Antibody Fv variants against the ubiquitin-like domain of Arabidopsis thaliana ubiquitin carboxyl-terminal hydrolase 6

Target sequence: PTVSVKWQKKVLDGIEIDVSLPPYVFKAQLYDLTGVPPERQKIMVKGGLLKDDGDWAAIGVKDGQKLMMMGTADEI

Starting Fv, with heavy (HC) and light (LC) chains each numbered sequentially: VH: QVQLQESGPGLVKPSQTLSLTCSFSGFSPSTSSITIGWIRQPSGKGLEWLAHIFNKDIKIYNPSLKSRLTISKDTSKNQVSLKITSVTAADTAVYFCAHLNVTYRSFDYWGQGTLVTVSS VL: DIQMTQSTSSLSASVGDRVTITCRASQSIDKRLNWYQQKPGKAVKLLIYYASTLQSGVPSRFSGSGSGTDYTLTISSLQQEDFATYFCQQDYSFLPTFGQGTKLEIK

A model of the two together, with the target as the first chain:
């Protein structure tokens, strides 16, 4: 599925989630886009914060879903 | 048996684009799920991770090199390509491709490496 | 990023010796550490993942241990084919980083 992520005042559209991959891959995609390291990413999903080794099937992410991420970017 | 093999130009002049190809085989039936990473090693030095490609749309790059790197996957040819633009002598290294086991987060199969020298 | 330090760059030992190679991370990495063996002209070989789990096909004389910042690779009875360079690598962050390597020379 493809999702959007709100981070600060930005909306990151068209982010593909491959549900066959662990959620830490999704966090790496967001690091690439925002500069927020995965360990500082707070992403709210069904059942709480997204865990690196969580199960996408149990979380139930839907196409077009809007997610919120909190976190501070690294200084590059 | 799982096999990976790098191919590259051997010699590249400064400021040019370095192009590398990783050919792989022996994985289970779906090659689209195969995650490939690139790692390089300058002579007598340590290993430096460059990039991963998880599928054609999901890629991550070493931030220090991101502006010069492009990774892509051709599933019809079982190949992954890496391009490095604007090369200098600092890009002289042996380049490896390796399979990333996404469950265990380890590089469980590697190619033998291909030497690329940047020289005028 | 997370720096990995192998304080010993080369180590000499004899066949039959017990050899220990150390690796220190710049922060706690919760056992997210892998060990690799590199021989000239050959593909790099994964030995240990998750600090202590032996990769399939790797001889049982290899073992790993550690937690937090300090990790070790141990070869319990050194063999002639173990002449190689050994690297640690953290996978705690998405930016894999490697130790600089420890070259094991067999006397």
């Amino acid at each position: 599925p493809t999702v959007s992520v709100k981070w600060q005042k930005k909306v990151l559209d068209g982010i593909e989630i491959d549900v066959s991959l662990p959620p830490y891959v999704f966090k790496a995609q967001l690091y690439d886009l925002t500069g927020v390291p995965p360990e500082r990413q707070k992403i709210m999903v069904k059942g709480g914060l997204l865990k690196d080794d969580g199960d996408w099937a149990a979380i139930g992410v839907k196409d077009g879903q809007k997610l919120m991420m909190m976190g501070t970017a690294d200084e590059i | 048996q799982v096999q990976l093999q790098e191919s590259g130009p051997g010699l590249v002049k400064p400021s040019q684009t370095l192009s590398l190809t990783c050919s792989f085989s022996g994985f289970s039936p779906s090659t689209s799920s195969i995650t490939i990473g690139w790692i390089r090693q300058p002579s007598g030095k340590g290993l430096e991770w460059l990039a991963h490609i998880f599928n054609k749309d999901i890629k991550i790059y070493n931030p220090s090199l991101k502006s010069r790197l492009t990774i892509s996957k051709d599933t019809s040819k079982n190949q992954v390509s890496l391009k490095i633009t604007s090369v200098t002598a600092a890009d002289t290294a042996v380049y490896f491709c390796a399979h990333l086991n996404v469950t265990y987060r380890s590089f469980d199969y590697w190619g033998q490496g291909t030497l690329v020298t940047v020289s005028s | 990023d997370i720096q990995m330090t192998q304080s010993t760059s080369s180590l000499s030992a004899s066949v039959g010796d017990r050899v220990t190679i150390t690796c220190r991370a710049s922060q706690s990495i919760d056992k997210r550490l892998n060990w690799y063996q590199q021989k000239p002209g050959k593909a790099v070989k994964l030995l240990i993942y998750y600090a202590s789990t032996l990769q399939s096909g790797v001889p049982s004389r290899f073992s790993g241990s550690g937690s937090g910042t300090d990790y070790t690779l141990t070869i319990s009875s050194l063999q002639q084919e173990d002449f190689a360079t050994y690297f640690c690598q953290q996978d705690y962050s998405f930016l894999p980083t490697f130790g600089q390597g420890t070259k094991l020379e067999i006397k």

All structures and binding effects here are computed rather than measured, reflecting how a structure prediction model judges the interface.

1. HC R105->V is predicted to bind far worse than the starting Fv, which remains the parent. The CDR-H3 arginine lies against target Y24 and forms a salt bridge with target D53. Valine has neither the reach nor the charge for this, which probably explains why the variant cannot be placed reliably on the target.

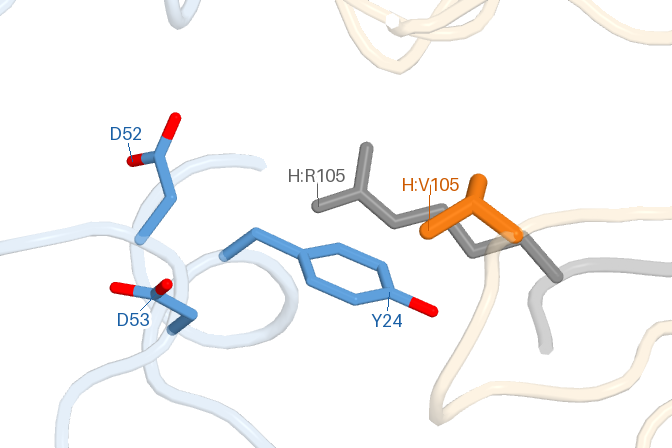
HC R105->V beside target Y24, D52 and D53, with the old side chain gray, the new one orange and target residues blue. Dashes in these pictures mark polar contacts in a single prediction; the text follows the consensus of the predictions, so the two can differ.

2. HC T31->S + HC I58->M ranks lower than the parent. HC T31 in CDR-H1 has no consistent target contact, while HC I58 in CDR-H2 rests on target Q29. Exchanging a branched side chain for flexible methionine may loosen that contact, but the variant's binding mode is uncertain and the two effects cannot be separated.

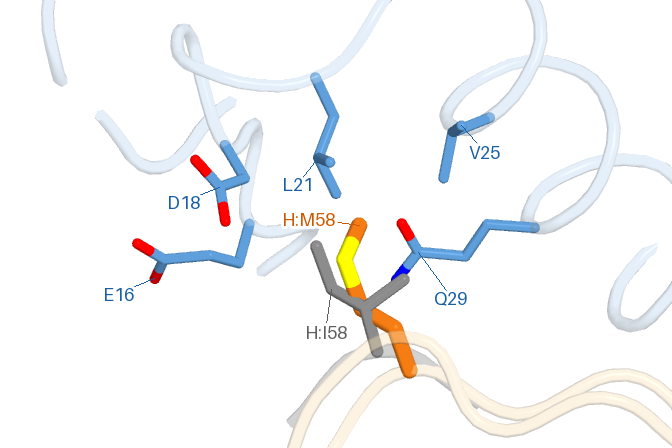
HC I58->M with target E16, D18, L21, V25 and Q29.

3. HC F54->D + LC F94->M underperforms badly in silico. In the parent, HC F54 in CDR-H2 covers target L21 and V25, and LC F94 in CDR-L3 meets target Y24, A28 and P38. No dependable complex emerges for the variant. Placing a carboxylate against a hydrophobic patch is a plausible cost, although neither mutation is tested alone.

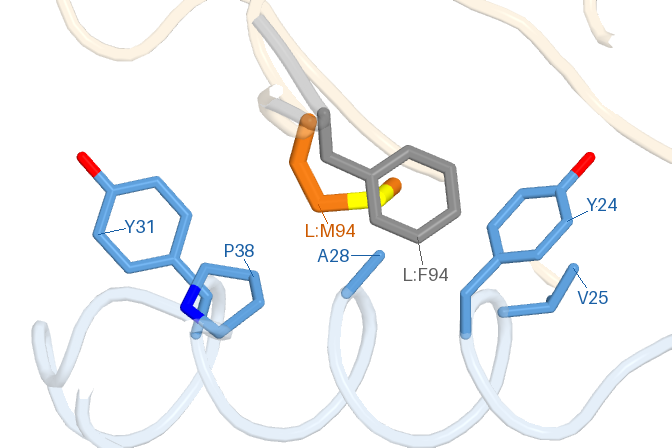
LC F94->M, overlaid on the parent's pose, with target Y24, V25, A28, Y31 and P38.

4. HC I60->Y is predicted to be harmful. This CDR-H2 isoleucine sits against A28 on a target helix. The close approach that alanine allows may leave too little room for a tyrosine ring, though the variant's placement is too uncertain to confirm a clash.

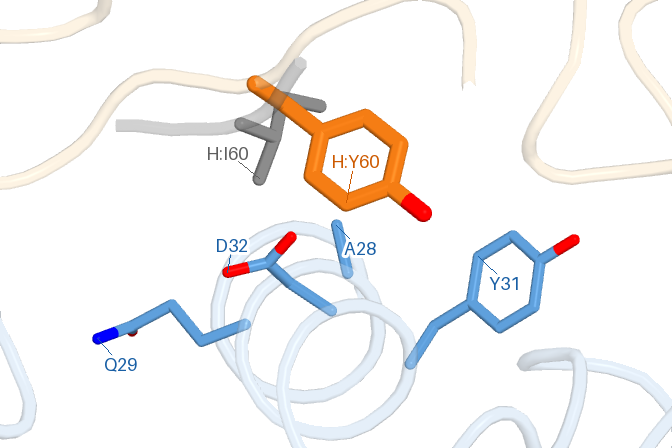
HC I60->Y with target A28, Q29, Y31 and D32.

5. HC T103->W is predicted to bind better and becomes the parent. Threonine at this CDR-H3 position makes no lasting contact, whereas the indole lies on target loop residues L21 and P22, probably burying more hydrophobic surface. The Fv also shifts, bringing HC S33 onto target L21, HC F54 onto target A28 and HC V102 onto target V25. In exchange, HC V102 loses its contact with target L21 and its backbone hydrogen bond to target Y24, and HC R105 loses its salt bridge to target D53.

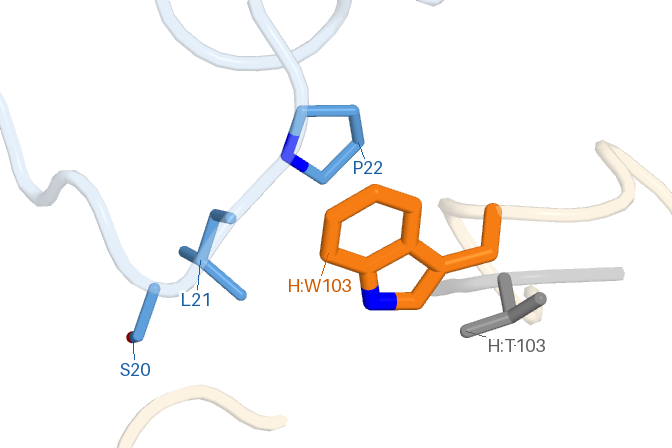
HC T103->W with target S20, L21 and P22.

6. HC K59->N + HC W103->L ranks far lower. HC K59 in CDR-H2 only grazes target D32 in the parent, while HC W103 covers target L21 and P22. Loss of the large ring is the likelier cause, but this pair does not isolate it, and the model finds no convincing arrangement for the variant.

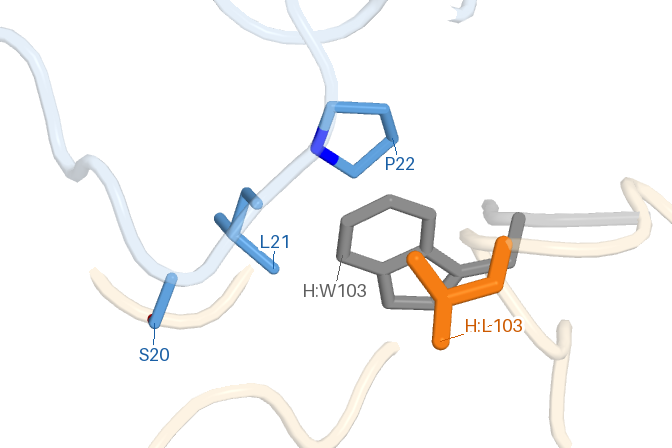
HC W103->L with target S20, L21 and P22.

7. HC I58->Y is predicted to be harmless but no better, and is not kept. Tyrosine preserves the isoleucine's contacts with target Q29 and D32 and adds a hydrogen bond to that glutamine, while HC N55 gains contact with target L21. The new bond may do little more than replace bonds to water.

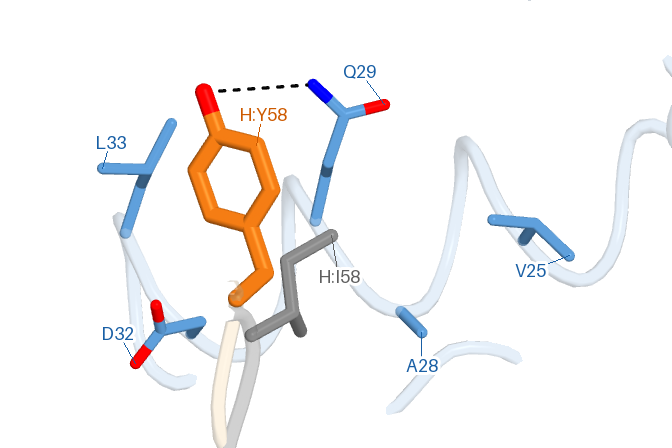
HC I58->Y with target V25, A28, Q29, D32 and L33.

8. LC S93->H ranks about level with the parent, which stays. The CDR-L3 serine only brushes target E39, whereas histidine lies against it and hydrogen bonds to target D74. The added contacts bring no clear computed benefit, perhaps because desolvating polar groups offsets the gain.

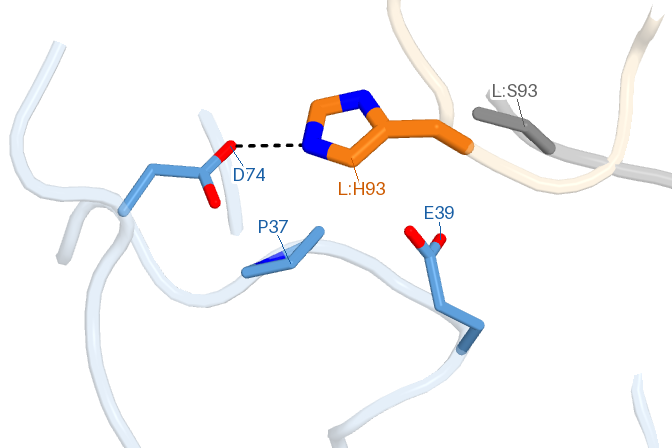
LC S93->H with target P37, E39 and D74.

9. HC R105->K + LC S93->D is predicted to bind worse. In this parent, HC R105 contacts target Y24 and forms a salt bridge with target D52; lysine keeps only the tyrosine contact. LC D93 meanwhile brings a negative charge close to target E39. Also lost are the HC K56 salt bridge to target E16 and the contacts of HC S33 and HC V102 with target L21 and V25, respectively. Lost charge pairing and new repulsion could both contribute.

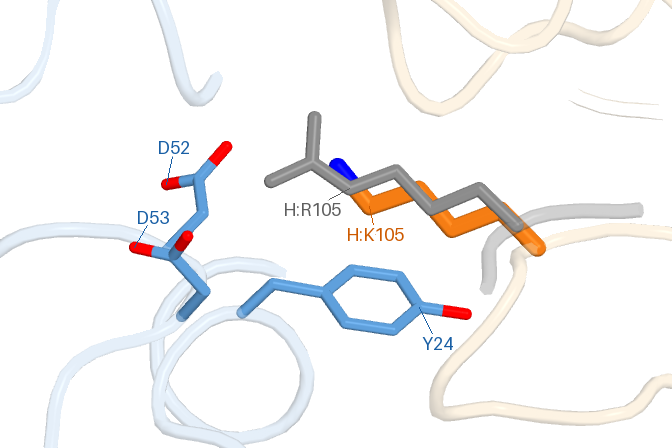
HC R105->K with target Y24, D52 and D53.

10. HC R105->S is predicted to be very harmful. Serine is too short to replace the arginine against target Y24 and has no charge to pair with target D52, and the modelled complex becomes unreliable. Together with the valine result, this suggests a need for a long, positive side chain beside the target's acidic loop.

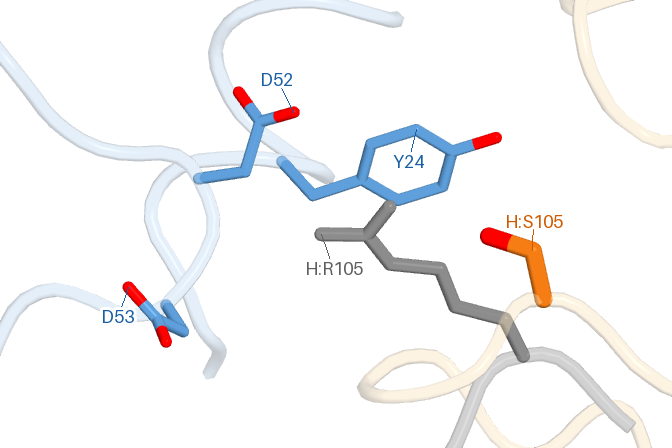
HC R105->S with target Y24, D52 and D53.

11. HC W103->L alone ranks far below the parent. Leucine still reaches target P22 but loses target L21. Hydrophobicity by itself therefore seems insufficient, and the breadth of the indole appears to matter. This mutation could account for the drop in variant 6 without any contribution from HC K59->N.

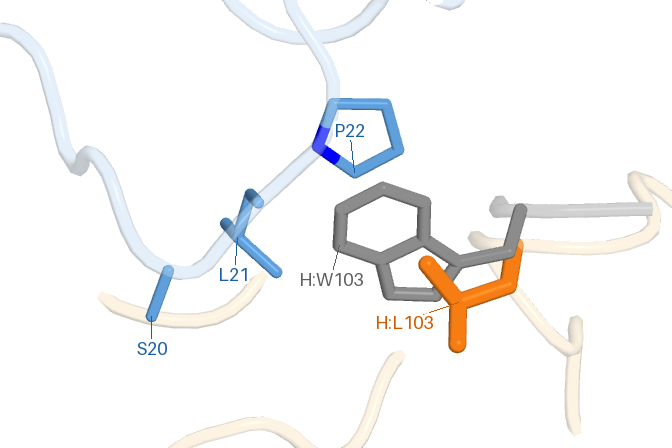
HC W103->L with target S20, L21 and P22.

12. LC F94->I outperforms the parent by a wide margin in silico and is carried forward. Isoleucine retains the contacts with target A28 and P38 and trades target Y24 for Y31, while nearby LC Y92 gains contact with target E39. A compact, branched side chain may fit among these helical residues better than a flat ring.

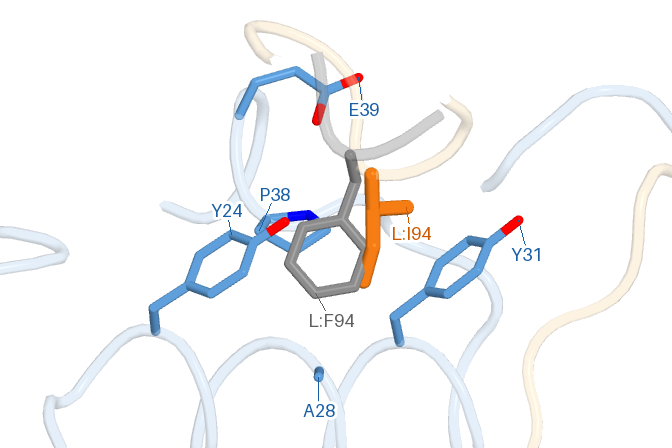
LC F94->I with target Y24, A28, Y31, P38 and E39.

13. HC K59->G ranks lower and is set aside. Both lysine and glycine make only marginal contact with target D32, and the variant even gains a hydrogen bond from HC S32 to target S20. The contacts do not explain the decline; a more flexible CDR-H2 backbone is one possibility.

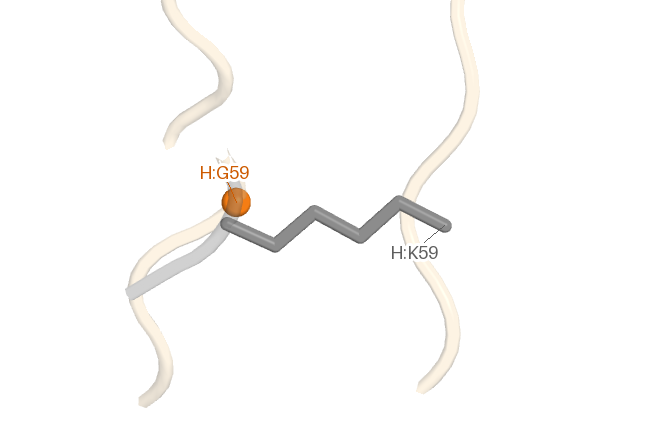
HC K59->G, with no target residue near enough to be drawn.

14. HC V102->D is predicted to be neutral, and the parent is unchanged. Aspartate keeps this CDR-H3 valine's contacts with target P22 and V25. Elsewhere, HC W103 gains target D53 and HC S33 loses target L21. The site may be open enough for a small side chain to make contact while its charge stays solvated.

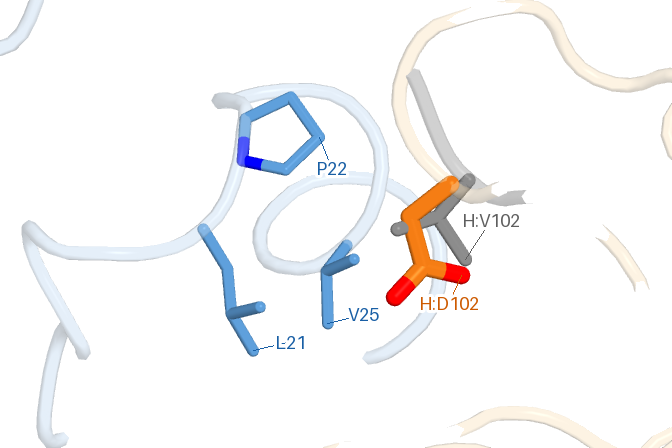
HC V102->D with target L21, P22 and V25.

15. HC N55->W + HC K59->G is predicted to be helpful, and both mutations enter the parent. The CDR-H2 asparagine only skims target D18, L21 and V25. Tryptophan lies against all of them and extends to target Q29 and the target strand residues E16 and I17. HC F54 also gains target Y24, and HC W103 gains target D53, while HC G59 stays at the fringe of target D32. Since HC K59->G alone ranks lower on the same parent, the gain most likely comes from the tryptophan spanning strand, loop and helix.

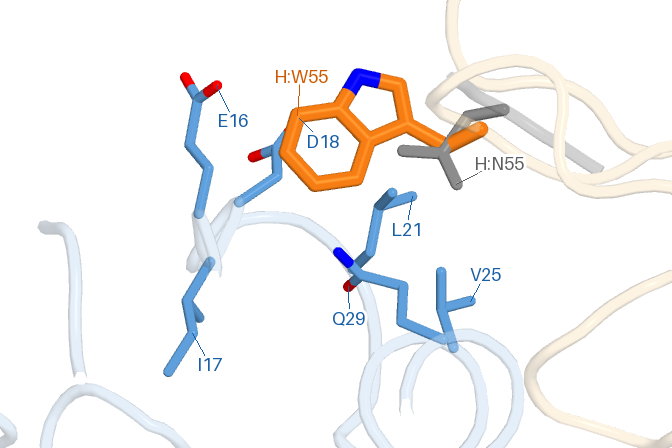
HC N55->W with target E16, I17, D18, L21, V25 and Q29.

16. HC V102->Y + LC L95->M underperforms in silico. Tyrosine adds target L21 to the valine's contacts with target P22 and V25. In CDR-L3, methionine is as loosely engaged with target Y31 as leucine is, and just reaches target D74. HC K56 gains packing against target E16, but HC W55 loses target I17. The bulkier tyrosine may nudge the neighboring interface out of place, though either mutation could be responsible.

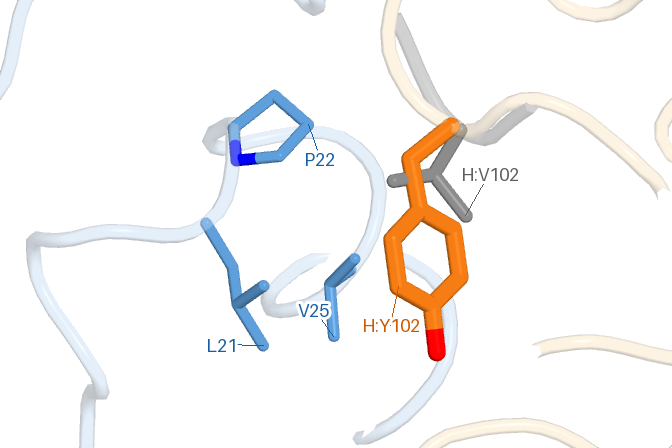
HC V102->Y with target L21, P22 and V25.

17. LC Y92->M ranks about the same as the parent and is not adopted. The CDR-L3 tyrosine rests against target E39, which methionine hardly reaches. That contact therefore seems to add little to predicted binding.

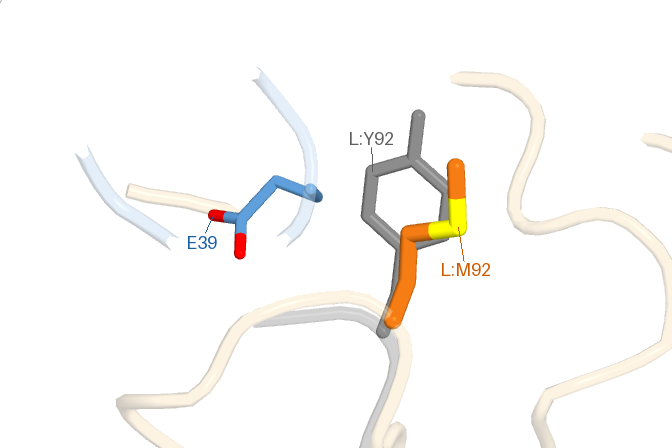
LC Y92->M with target E39.

The best design overall is variant 15, which carries HC N55->W + HC K59->G + HC T103->W + LC F94->I. It has a confidently modelled interface and is predicted to bind far better than the starting Fv.

Final sequence: VH: QVQLQESGPGLVKPSQTLSLTCSFSGFSPSTSSITIGWIRQPSGKGLEWLAHIFWKDIGIYNPSLKSRLTISKDTSKNQVSLKITSVTAADTAVYFCAHLNVWYRSFDYWGQGTLVTVSS VL: DIQMTQSTSSLSASVGDRVTITCRASQSIDKRLNWYQQKPGKAVKLLIYYASTLQSGVPSRFSGSGSGTDYTLTISSLQQEDFATYFCQQDYSILPTFGQGTKLEIK

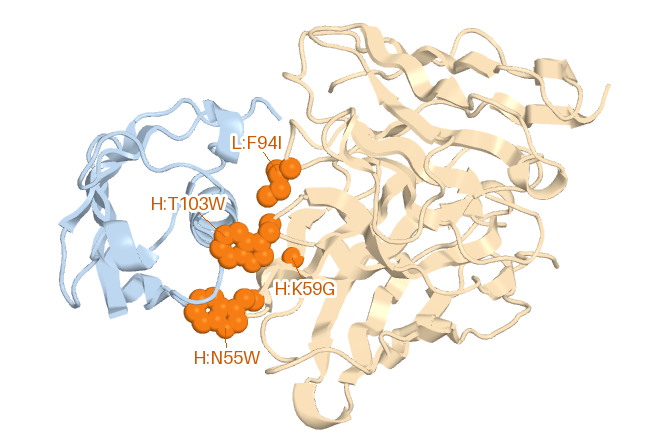
The whole final complex, with the target pale blue, the Fv pale orange and side chains that differ from the start as orange spheres.

The predictions favor a binder that covers the target's hydrophobic patch at L21, P22 and V25 with broad aromatic side chains. Tryptophan suits both HC 103, over target L21 and P22, and HC 55, where it stretches from the target strand to the helix. Along the target's helical surface at Y24, A28, Y31 and P38, the preferred design uses HC F54 and compact isoleucines at HC 60 and LC 94. Arginine is favored at HC 105, where it can lie against target Y24 and pair with target D52 or D53, and HC K56 supplies another modelled salt bridge to target E16.

The predictions argue against short, uncharged residues at HC 105, smaller side chains at HC 103, tyrosine at HC 60 and glycine at HC 59 on its own. Aspartate at HC 54 or LC 93 also looks unfavorable, although that evidence comes only from paired mutations. HC 58, HC 102, LC 92 and LC 93 each tolerate a substitution, but extra hydrogen bonds to target Q29 or D74 bring no clear predicted gain.